# Side-chain swaps in a minibinder against a STAS domain

The target was a STAS domain-containing protein from Sphingomonadaceae, possibly a single domain of it, and the binder was a 93-residue minibinder. All structures and binding outcomes here are computational predictions, and none comes from an assay.

Target sequence: MTSITLPERCDRAAAEALLPEMLAALGSGPLEIDARECRQIGQAMLQLLVSARQTGDGAVILPSDALSEAAALTGLADELFSGVLA

Starting design: NFEDLFSEKELEEIINGKPLSKEKIEEVYEIIKNEGKKKLGIDLSEKGKKNVKKAFDVIKRDYHKIIKEKGLLKKLSAKTVVKPVFLLIFAPQ

This is the structural model for those sequences.
Amino acid sequence: MTSITLPERCDRAAAEALLPEMLAALGSGPLEIDARECRQIGQAMLQLLVSARQTGDGAVILPSDALSEAAALTGLADELFSGVLA
Amino acid sequence: NFEDLFSEKELEEIINGKPLSKEKIEEVYEIIKNEGKKKLGIDLSEKGKKNVKKAFDVIKRDYHKIIKEKGLLKKLSAKTVVKPVFLLIFAPQ
């Protein structure tokens, strides 16, 4: 299990910086993305997270309030959180 | 949902570089304006029409740069790619 922690500010620069680490982690099996520190999120990170969820074995995302709100506003909650094991 | 104004083929063409027509920009704007009032209580100004085009340009650029170009990540459906346009118009990046 690989775990990646998202920063407080998940803007475009953060998504670009995360991308190499994300690609390596997705190739190595199950991935956990810990977004609990995230206070701001932009579209670039949302797209990256959705793609990571749909790639390989998928990823489990631990949300913050900011991420959950952005997911609801964009209609991406199912893409980001659906299928999380109860 | 504003993405329902488009077929999957139209959205694929748009995310691959086809410009949005002025008519489509206005249609998207009206839907997002109504959704923003309903979901957020925010009245979007007429300047928001310019933000629709900018939001699509940002979405296309970021999708190509981050997701499509790298090949290892699963390609998203065109409908999914454009969904964050709503966020760009109402919320900070």

The starting design met the target mainly through helix 3, helix 4 and the loop between them. Helix 3 ran past target R12, E16, Q43 and A44, and the loop lay over target L23 and the stretch from V50 to T55. Helix 4 reached from target Q43 to the region between L73 and E79, while helix 2 also touched target L73.

## Round 1

L to V at position 40 was paired with K to M at position 65. Binder L40, in helix 2, had rested on target L73, and K65, in helix 3, had formed a salt bridge with target E16 near the like-charged R12.

The variant was predicted to bind less strongly than the starting design and was dropped. It could not be placed reliably on the target, and neither swap could be singled out as the cause.

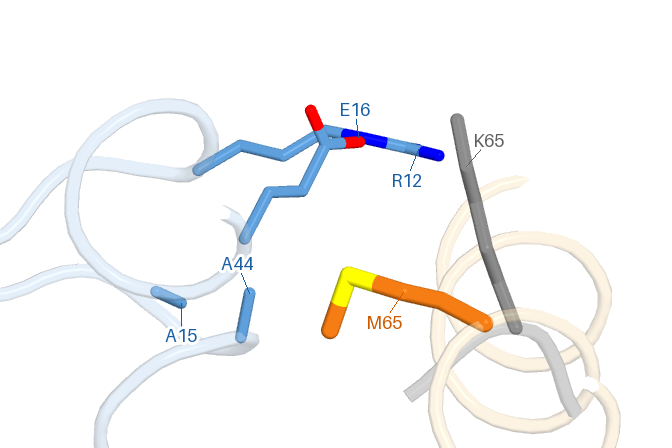
K to M at position 65 near target R12, A15, E16 and A44, with the old side chain gray, the new one orange and target residues blue. Each close-up shows one of several predicted models, with close polar atoms joined by dashes; some don't hold up in repeat predictions, and the text doesn't count them.

## Round 2

The swap was I to V at position 59, where the helix 3 isoleucine had leaned against target Q43.

The variant was predicted to bind far better and became the best design so far. Binder V59 kept that contact and gained a backbone hydrogen bond to target Q47. Valine is also branched and nonpolar but one carbon smaller, which probably let the helix settle closer.

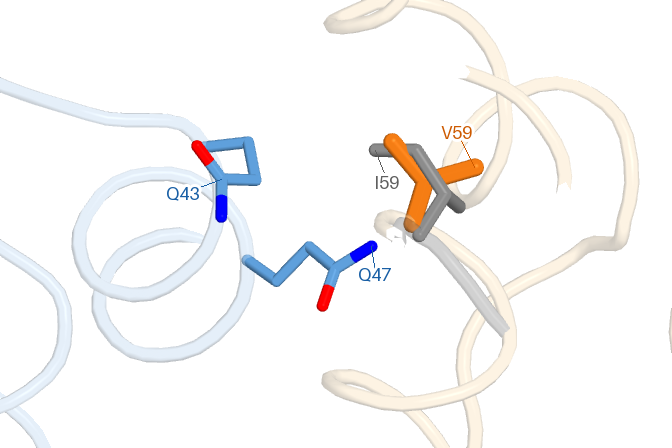
I to V at position 59, with target Q43 and Q47.

## Round 3

L to E at position 88 replaced a helix 4 leucine that had touched target Q43.

With this swap present, the binder's modelled hold stayed about the same, and the variant was not kept. Binder E88 still met target Q43, suggesting that the contact did not require a hydrophobic side chain. Elsewhere, binder Q93 reached target D11 and I41, while binder V58 left Q43.

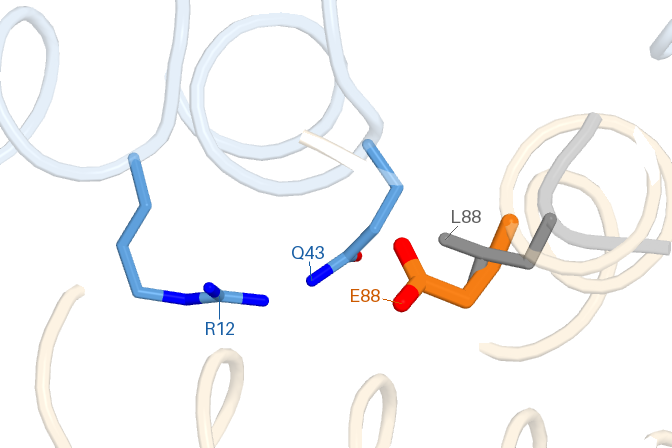
L to E at position 88, with target R12 and Q43.

## Round 4

The swap was I to Y at position 67 in helix 3. The isoleucine had nestled against target Q47, L48 and S51.

In short, the prediction was far worse, and I67 stayed. No dependable complex emerged. The large aromatic ring probably did not fit where a compact aliphatic group had lain against the target helix.

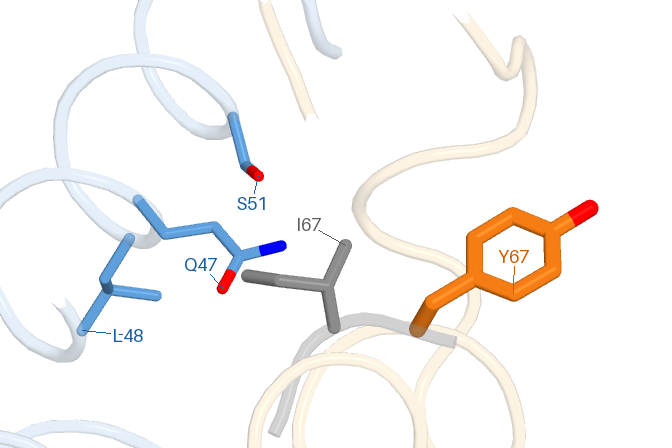
I to Y at position 67, with target Q47, L48 and S51.

## Round 5

I to L at position 66 came with L to E at position 88. In the best design so far, I66 of helix 3 had touched target E16 and L19, and L88 had touched target Q43.

Predicted affinity turned out higher, and both swaps were carried forward. Binder L66 met target E16 and A44, and E88 stayed on Q43. Binder Q93 again reached target D11 and I41, while binder V58 left Q43 and Y63 and V81 lost backbone hydrogen bonds to target Q47. Since the swap at 88 had been neutral alone, the gain probably depended on L66, whose branch lies farther from the backbone and suits a helix better.

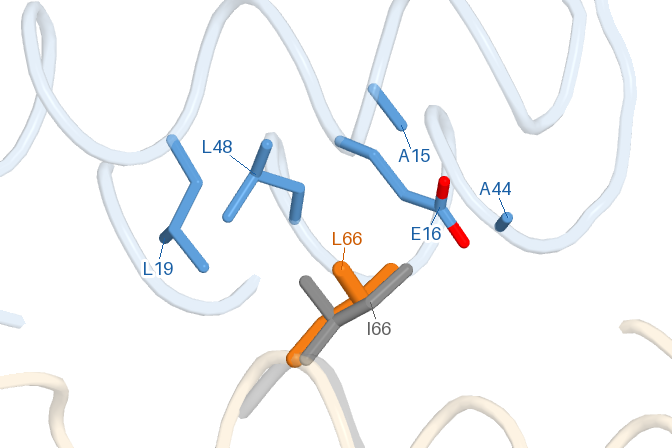
I to L at position 66, with target A15, E16, L19, A44 and L48.

## Round 6

D to R at position 62 was combined with Q to D at position 93. Binder D62, in helix 3, had made a salt bridge with target R12, a hydrogen bond to Q43 and a contact with A44. The binder's terminal Q93 had lain against target D11, I41 and G42, hydrogen bonding backbone to backbone with R12.

The variant was predicted to bind far less strongly than the best design so far and was set aside. Its placement was uncertain. Either swap could have introduced repulsion, R62 with target R12 or D93 with target D11.

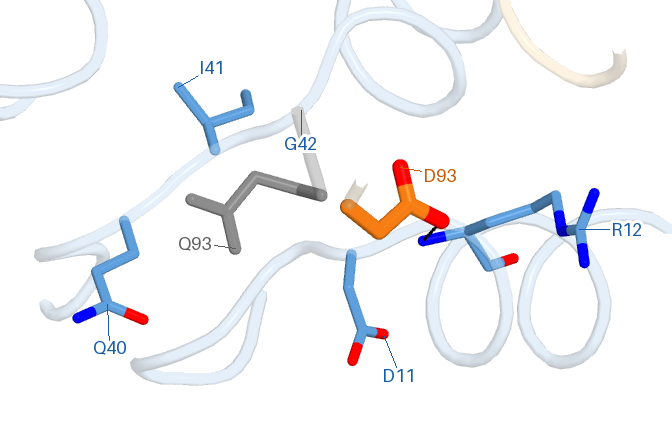
Q to D at position 93, with target D11, R12, Q40, I41 and G42.

## Round 7

K to Q at position 75 changed a loop lysine that had only grazed target Q54.

The variant was predicted to bind about as well and was not adopted. The glutamine stayed equally peripheral, so the charge here probably mattered little. Binder Y63 regained its backbone hydrogen bond to target Q47, and binder L87 left target A70 and replaced P84 against target L46.

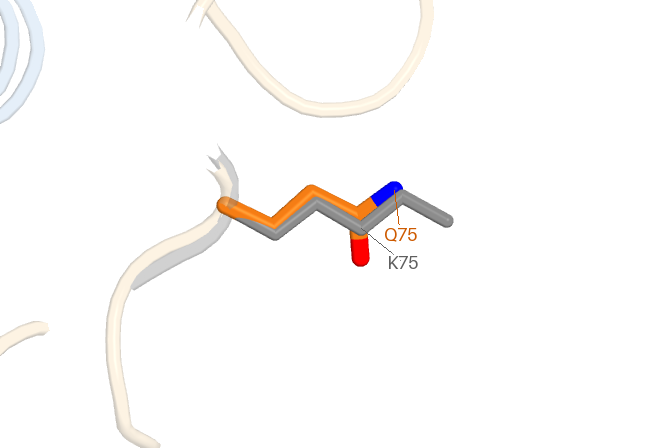
K to Q at position 75, with no target residue near enough to draw.

## Round 8

K to V at position 74 accompanied Q to R at position 93. Binder K74, in the loop, had hydrogen bonded through its backbone to target S51 and T55 and lain along Q54 and T55. Binder Q93 had met target D11, R12, I41 and G42.

With both swaps present, the modelled hold loosened sharply, and neither was kept. V74 only skimmed target V50 and Q54, and R93 made just glancing contacts around its old site. Binder L72 gained target M22, but binder L73 lost L23 and D62 lost A44. Branched valine may have distorted the loop, or arginine may have been too long for its site.

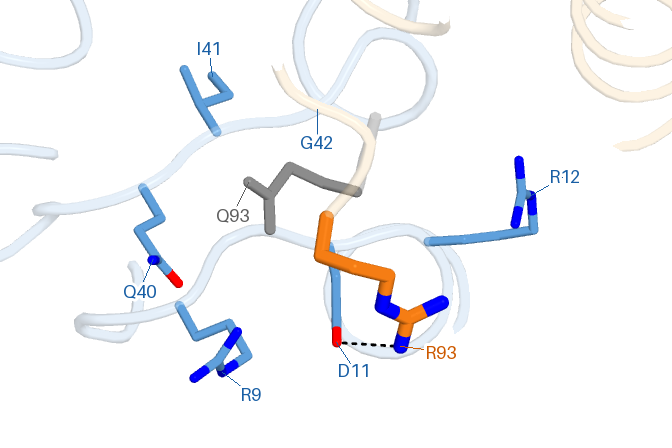
Q to R at position 93, with target R9, D11, R12, Q40, I41 and G42.

## Round 9

The swap was Y to I at position 63, where the helix 3 tyrosine had made only light contact with target Q47.

The computed verdict was far worse, so Y63 remained. The variant had no trustworthy bound arrangement. Such a faint contact did not explain the drop, though the ring may have supported the binder's own fold.

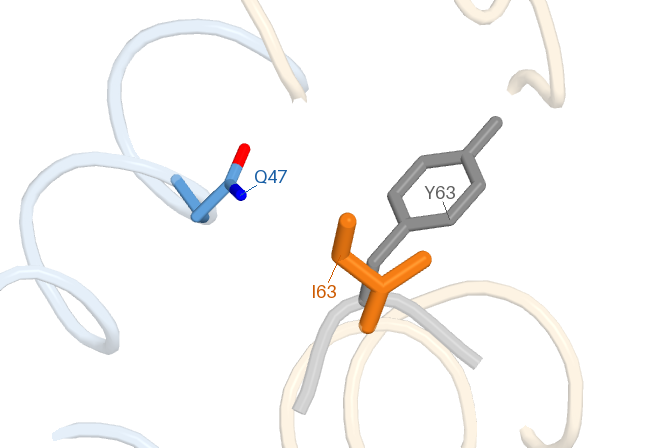
Y to I at position 63, with target Q47.

## Round 10

D to E at position 62 was paired with L to Q at position 72. Binder D62 had engaged target R12, Q43 and A44, and the loop's L72 had covered target L23.

Predicted affinity came out far lower, and the pair was discarded. No reliable complex was obtained. A longer acid might have misplaced the charge, and polar glutamine might have spoiled a hydrophobic contact, but this round could not separate the two.

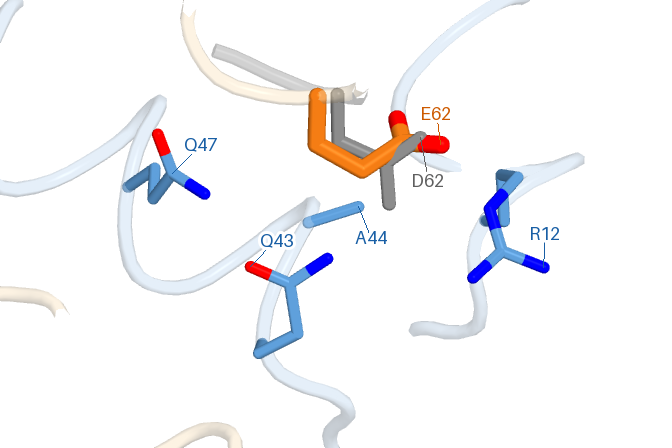
D to E at position 62, laid onto the earlier design's pose, with target R12, Q43, A44 and Q47.

## Round 11

V to Y at position 59 replaced the valine that had touched target Q43 and made a backbone hydrogen bond to Q47.

The variant was computed to bind far less strongly than the best design so far, and V59 stayed. Its position on the target was unresolved. With isoleucine also ranking below valine, space here seemed tight.

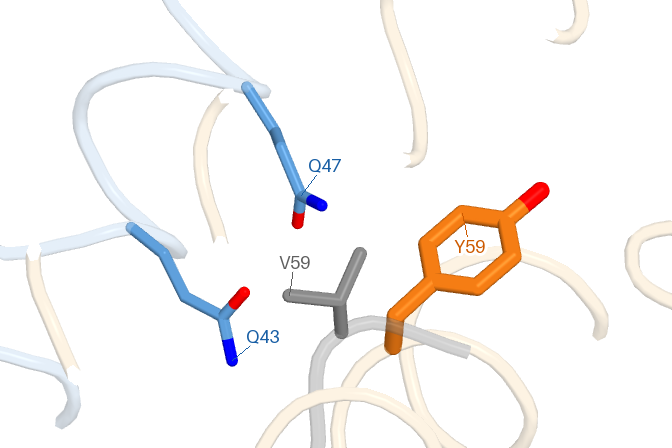
V to Y at position 59, with target Q43 and Q47.

## Round 12

The swap was D to G at position 62. The aspartate had paired with target R12, hydrogen bonded to Q43 and touched A44.

The variant was predicted to bind far worse and was dropped. G62 merely brushed target R12, Q43 and Q47, while binder K39 lost target L73 and binder Q93 lost target D11. Binder R61 no longer sat near the like-charged target R12, but losing the salt bridge and hydrogen bond probably outweighed that relief. Glycine may also have destabilized the helix.

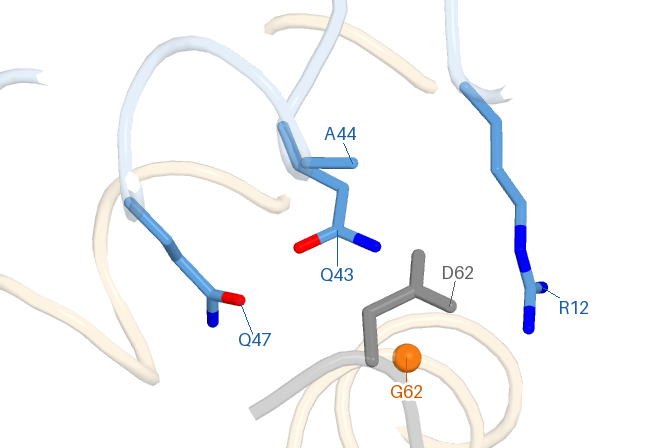
D to G at position 62, with target R12, Q43, A44 and Q47.

## Round 13

D to I at position 57 altered a helix 3 residue that had no persistent contact with the target.

With isoleucine present, the predicted hold was about the same, and the swap was not kept. I57 also stayed clear of the target, which probably explained why so different a side chain was tolerated. Binder P84 lost its contact with target L46.

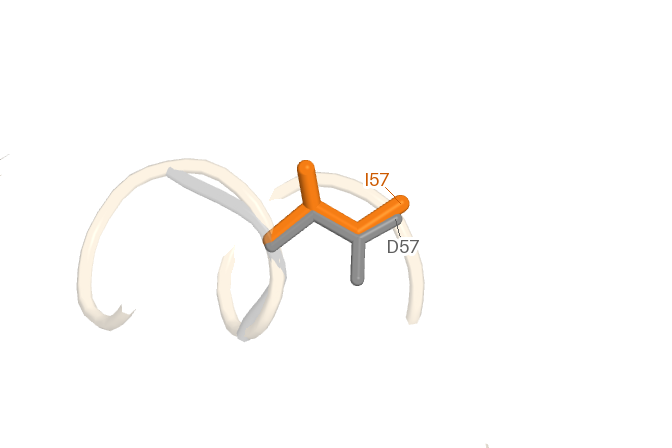
D to I at position 57, with no target residue near enough to draw.

## Round 14

The swap was L to V at position 66, where the leucine had rested against target E16 and A44.

Put briefly, the prediction was far worse, and L66 was retained. V66 scarcely reached target L19 and L48, although binder Y63 recovered its backbone hydrogen bond to Q47. Valine branches next to the backbone, as isoleucine does, and is shorter, so it probably could not fill the space leucine had occupied.

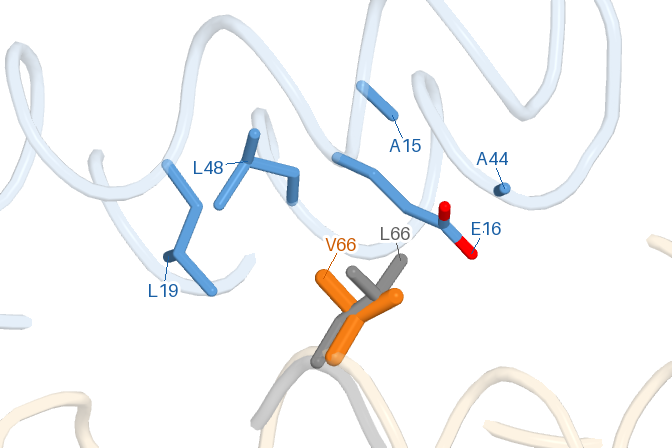
L to V at position 66, with target A15, E16, L19, A44 and L48.

## Round 15

D to E at position 62 was made alone, lengthening the acid that had contacted target R12, Q43 and A44.

Computed affinity turned out far lower, and D62 stayed. E62 kept the salt bridge with target R12 but lost the Q43 hydrogen bond and A44 contact, and came near the negatively charged target E16. Binder Q93 also lost target I41. The site appeared to need aspartate's short reach as well as its charge.

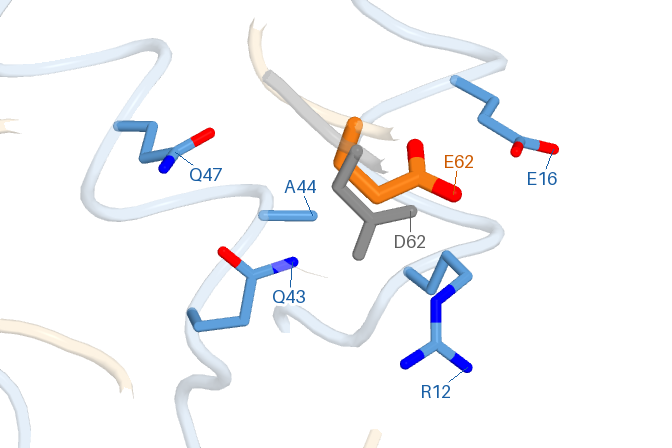
D to E at position 62, with target R12, E16, Q43, A44 and Q47.

## Round 16

K to T at position 74 replaced the lysine that had lain along target Q54 and T55, its backbone hydrogen bonded to S51 and T55.

The variant was predicted to bind far less strongly than the best design so far and was set aside. It could not be positioned with confidence. Threonine, like the valine in round 8, branches beside the backbone and may have disfavored the loop shape behind those bonds. Both also lack lysine's reach.

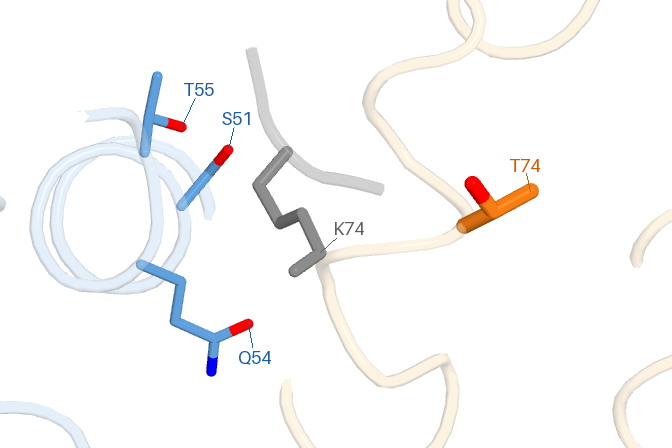
K to T at position 74, laid onto the earlier design's pose, with target S51, Q54 and T55.

## Round 17

L to Q at position 76 came with E to L at position 88. Binder L76, in the loop, had sat against target V50 and S51, and E88 against target Q43.

With these swaps present, the modelled hold loosened greatly, and both were dropped. No credible bound structure emerged. Because leucine and glutamate at 88 had ranked alike in round 3, a polar amide against target V50 was the likelier cause, though it was not tested alone.

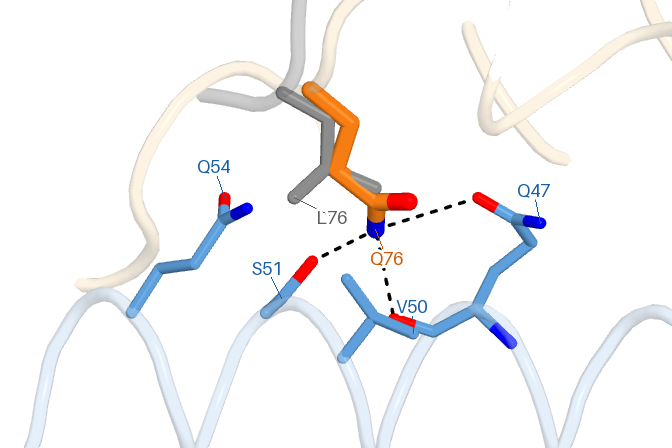
L to Q at position 76, with target Q47, V50, S51 and Q54.

## Round 18

The swap was Y to Q at position 63, whose tyrosine had only brushed target Q47.

The variant was predicted to bind far worse and was not kept. Yet Q63 lay against target Q47 and hydrogen bonded to it, binder K83 gained target T74, and binder P84 traded target L46 for Q47. These contacts did not explain the result. Together with round 9, it suggested a structural role for the aromatic ring.

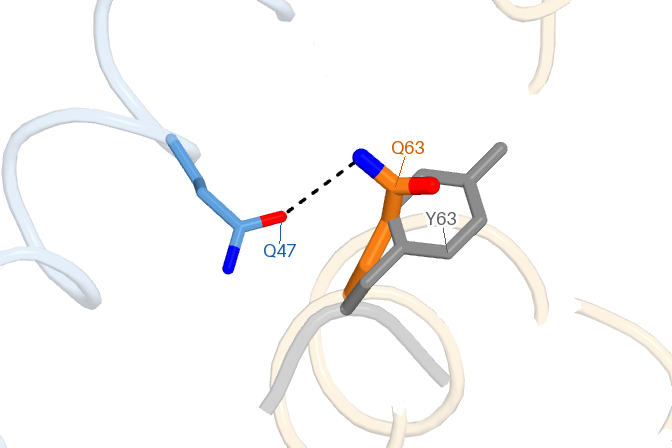
Y to Q at position 63, with target Q47.

## Round 19

K to A at position 65 replaced the helix 3 lysine that had formed a salt bridge with target E16.

In a word, the prediction was better, and the swap was kept. A65 made no lasting target contact, and binder D62 and L66 both lost target A44, so the contacts did not account for the gain. Alanine may have steadied the helix or eased repulsion from target R12. Methionine had also removed the charge in round 1, but the accompanying swap obscured its effect.

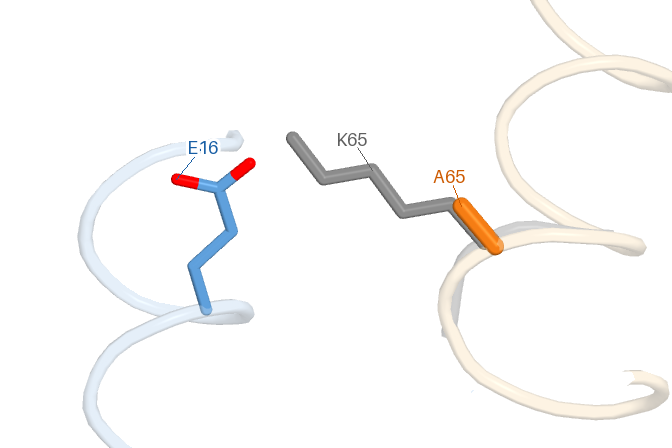
K to A at position 65, with target E16.

## The final design

The round 19 variant was the best overall, ranking far above the start in predicted binding, with a confidently modelled interface. It carried I to V at position 59, K to A at position 65, I to L at position 66 and L to E at position 88.

Final sequence: NFEDLFSEKELEEIINGKPLSKEKIEEVYEIIKNEGKKKLGIDLSEKGKKNVKKAFDVVKRDYHALIKEKGLLKKLSAKTVVKPVFLEIFAPQ

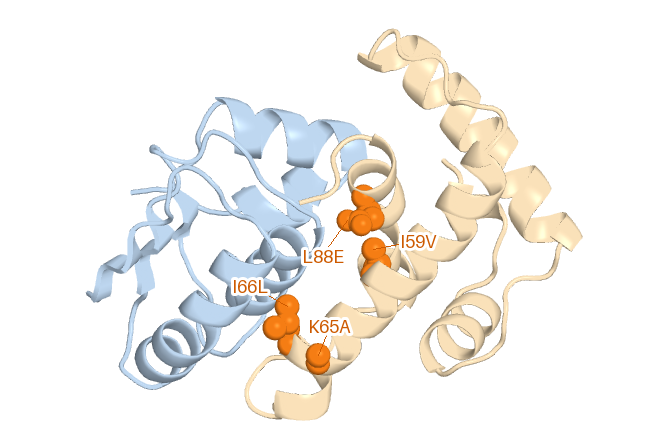
The whole final complex, with the target pale blue, the binder pale orange and side chains that differ from the start as orange spheres.

## What this target wants from a binder

The predictions favored closely sized side chains along binder helix 3: a small valine at 59 beside target Q43 and Q47, an aspartate at 62 linking R12 and Q43, a leucine at 66 against E16, and an isoleucine at 67 against Q47 and S51. They also favored tyrosine at 63 and alanine at 65, despite little or no target contact.

In the loop, they favored lysine at 74, its backbone bonded to target S51 and T55. Leucines at 72 and 76 covered target L23 and V50, and glutamine at 93 lay by target D11 and I41, though these were changed only in paired swaps. Binder K83, P84, F86 and L87 supplied much of the helix 4 contact but were never varied. Positions 57, 75 and 88 tolerated the single swaps tried.

The predictions argued against bulky rings at 59 or 67, a longer or missing side chain at 62, loss of the ring at 63, and short branched residues at 66 or 74.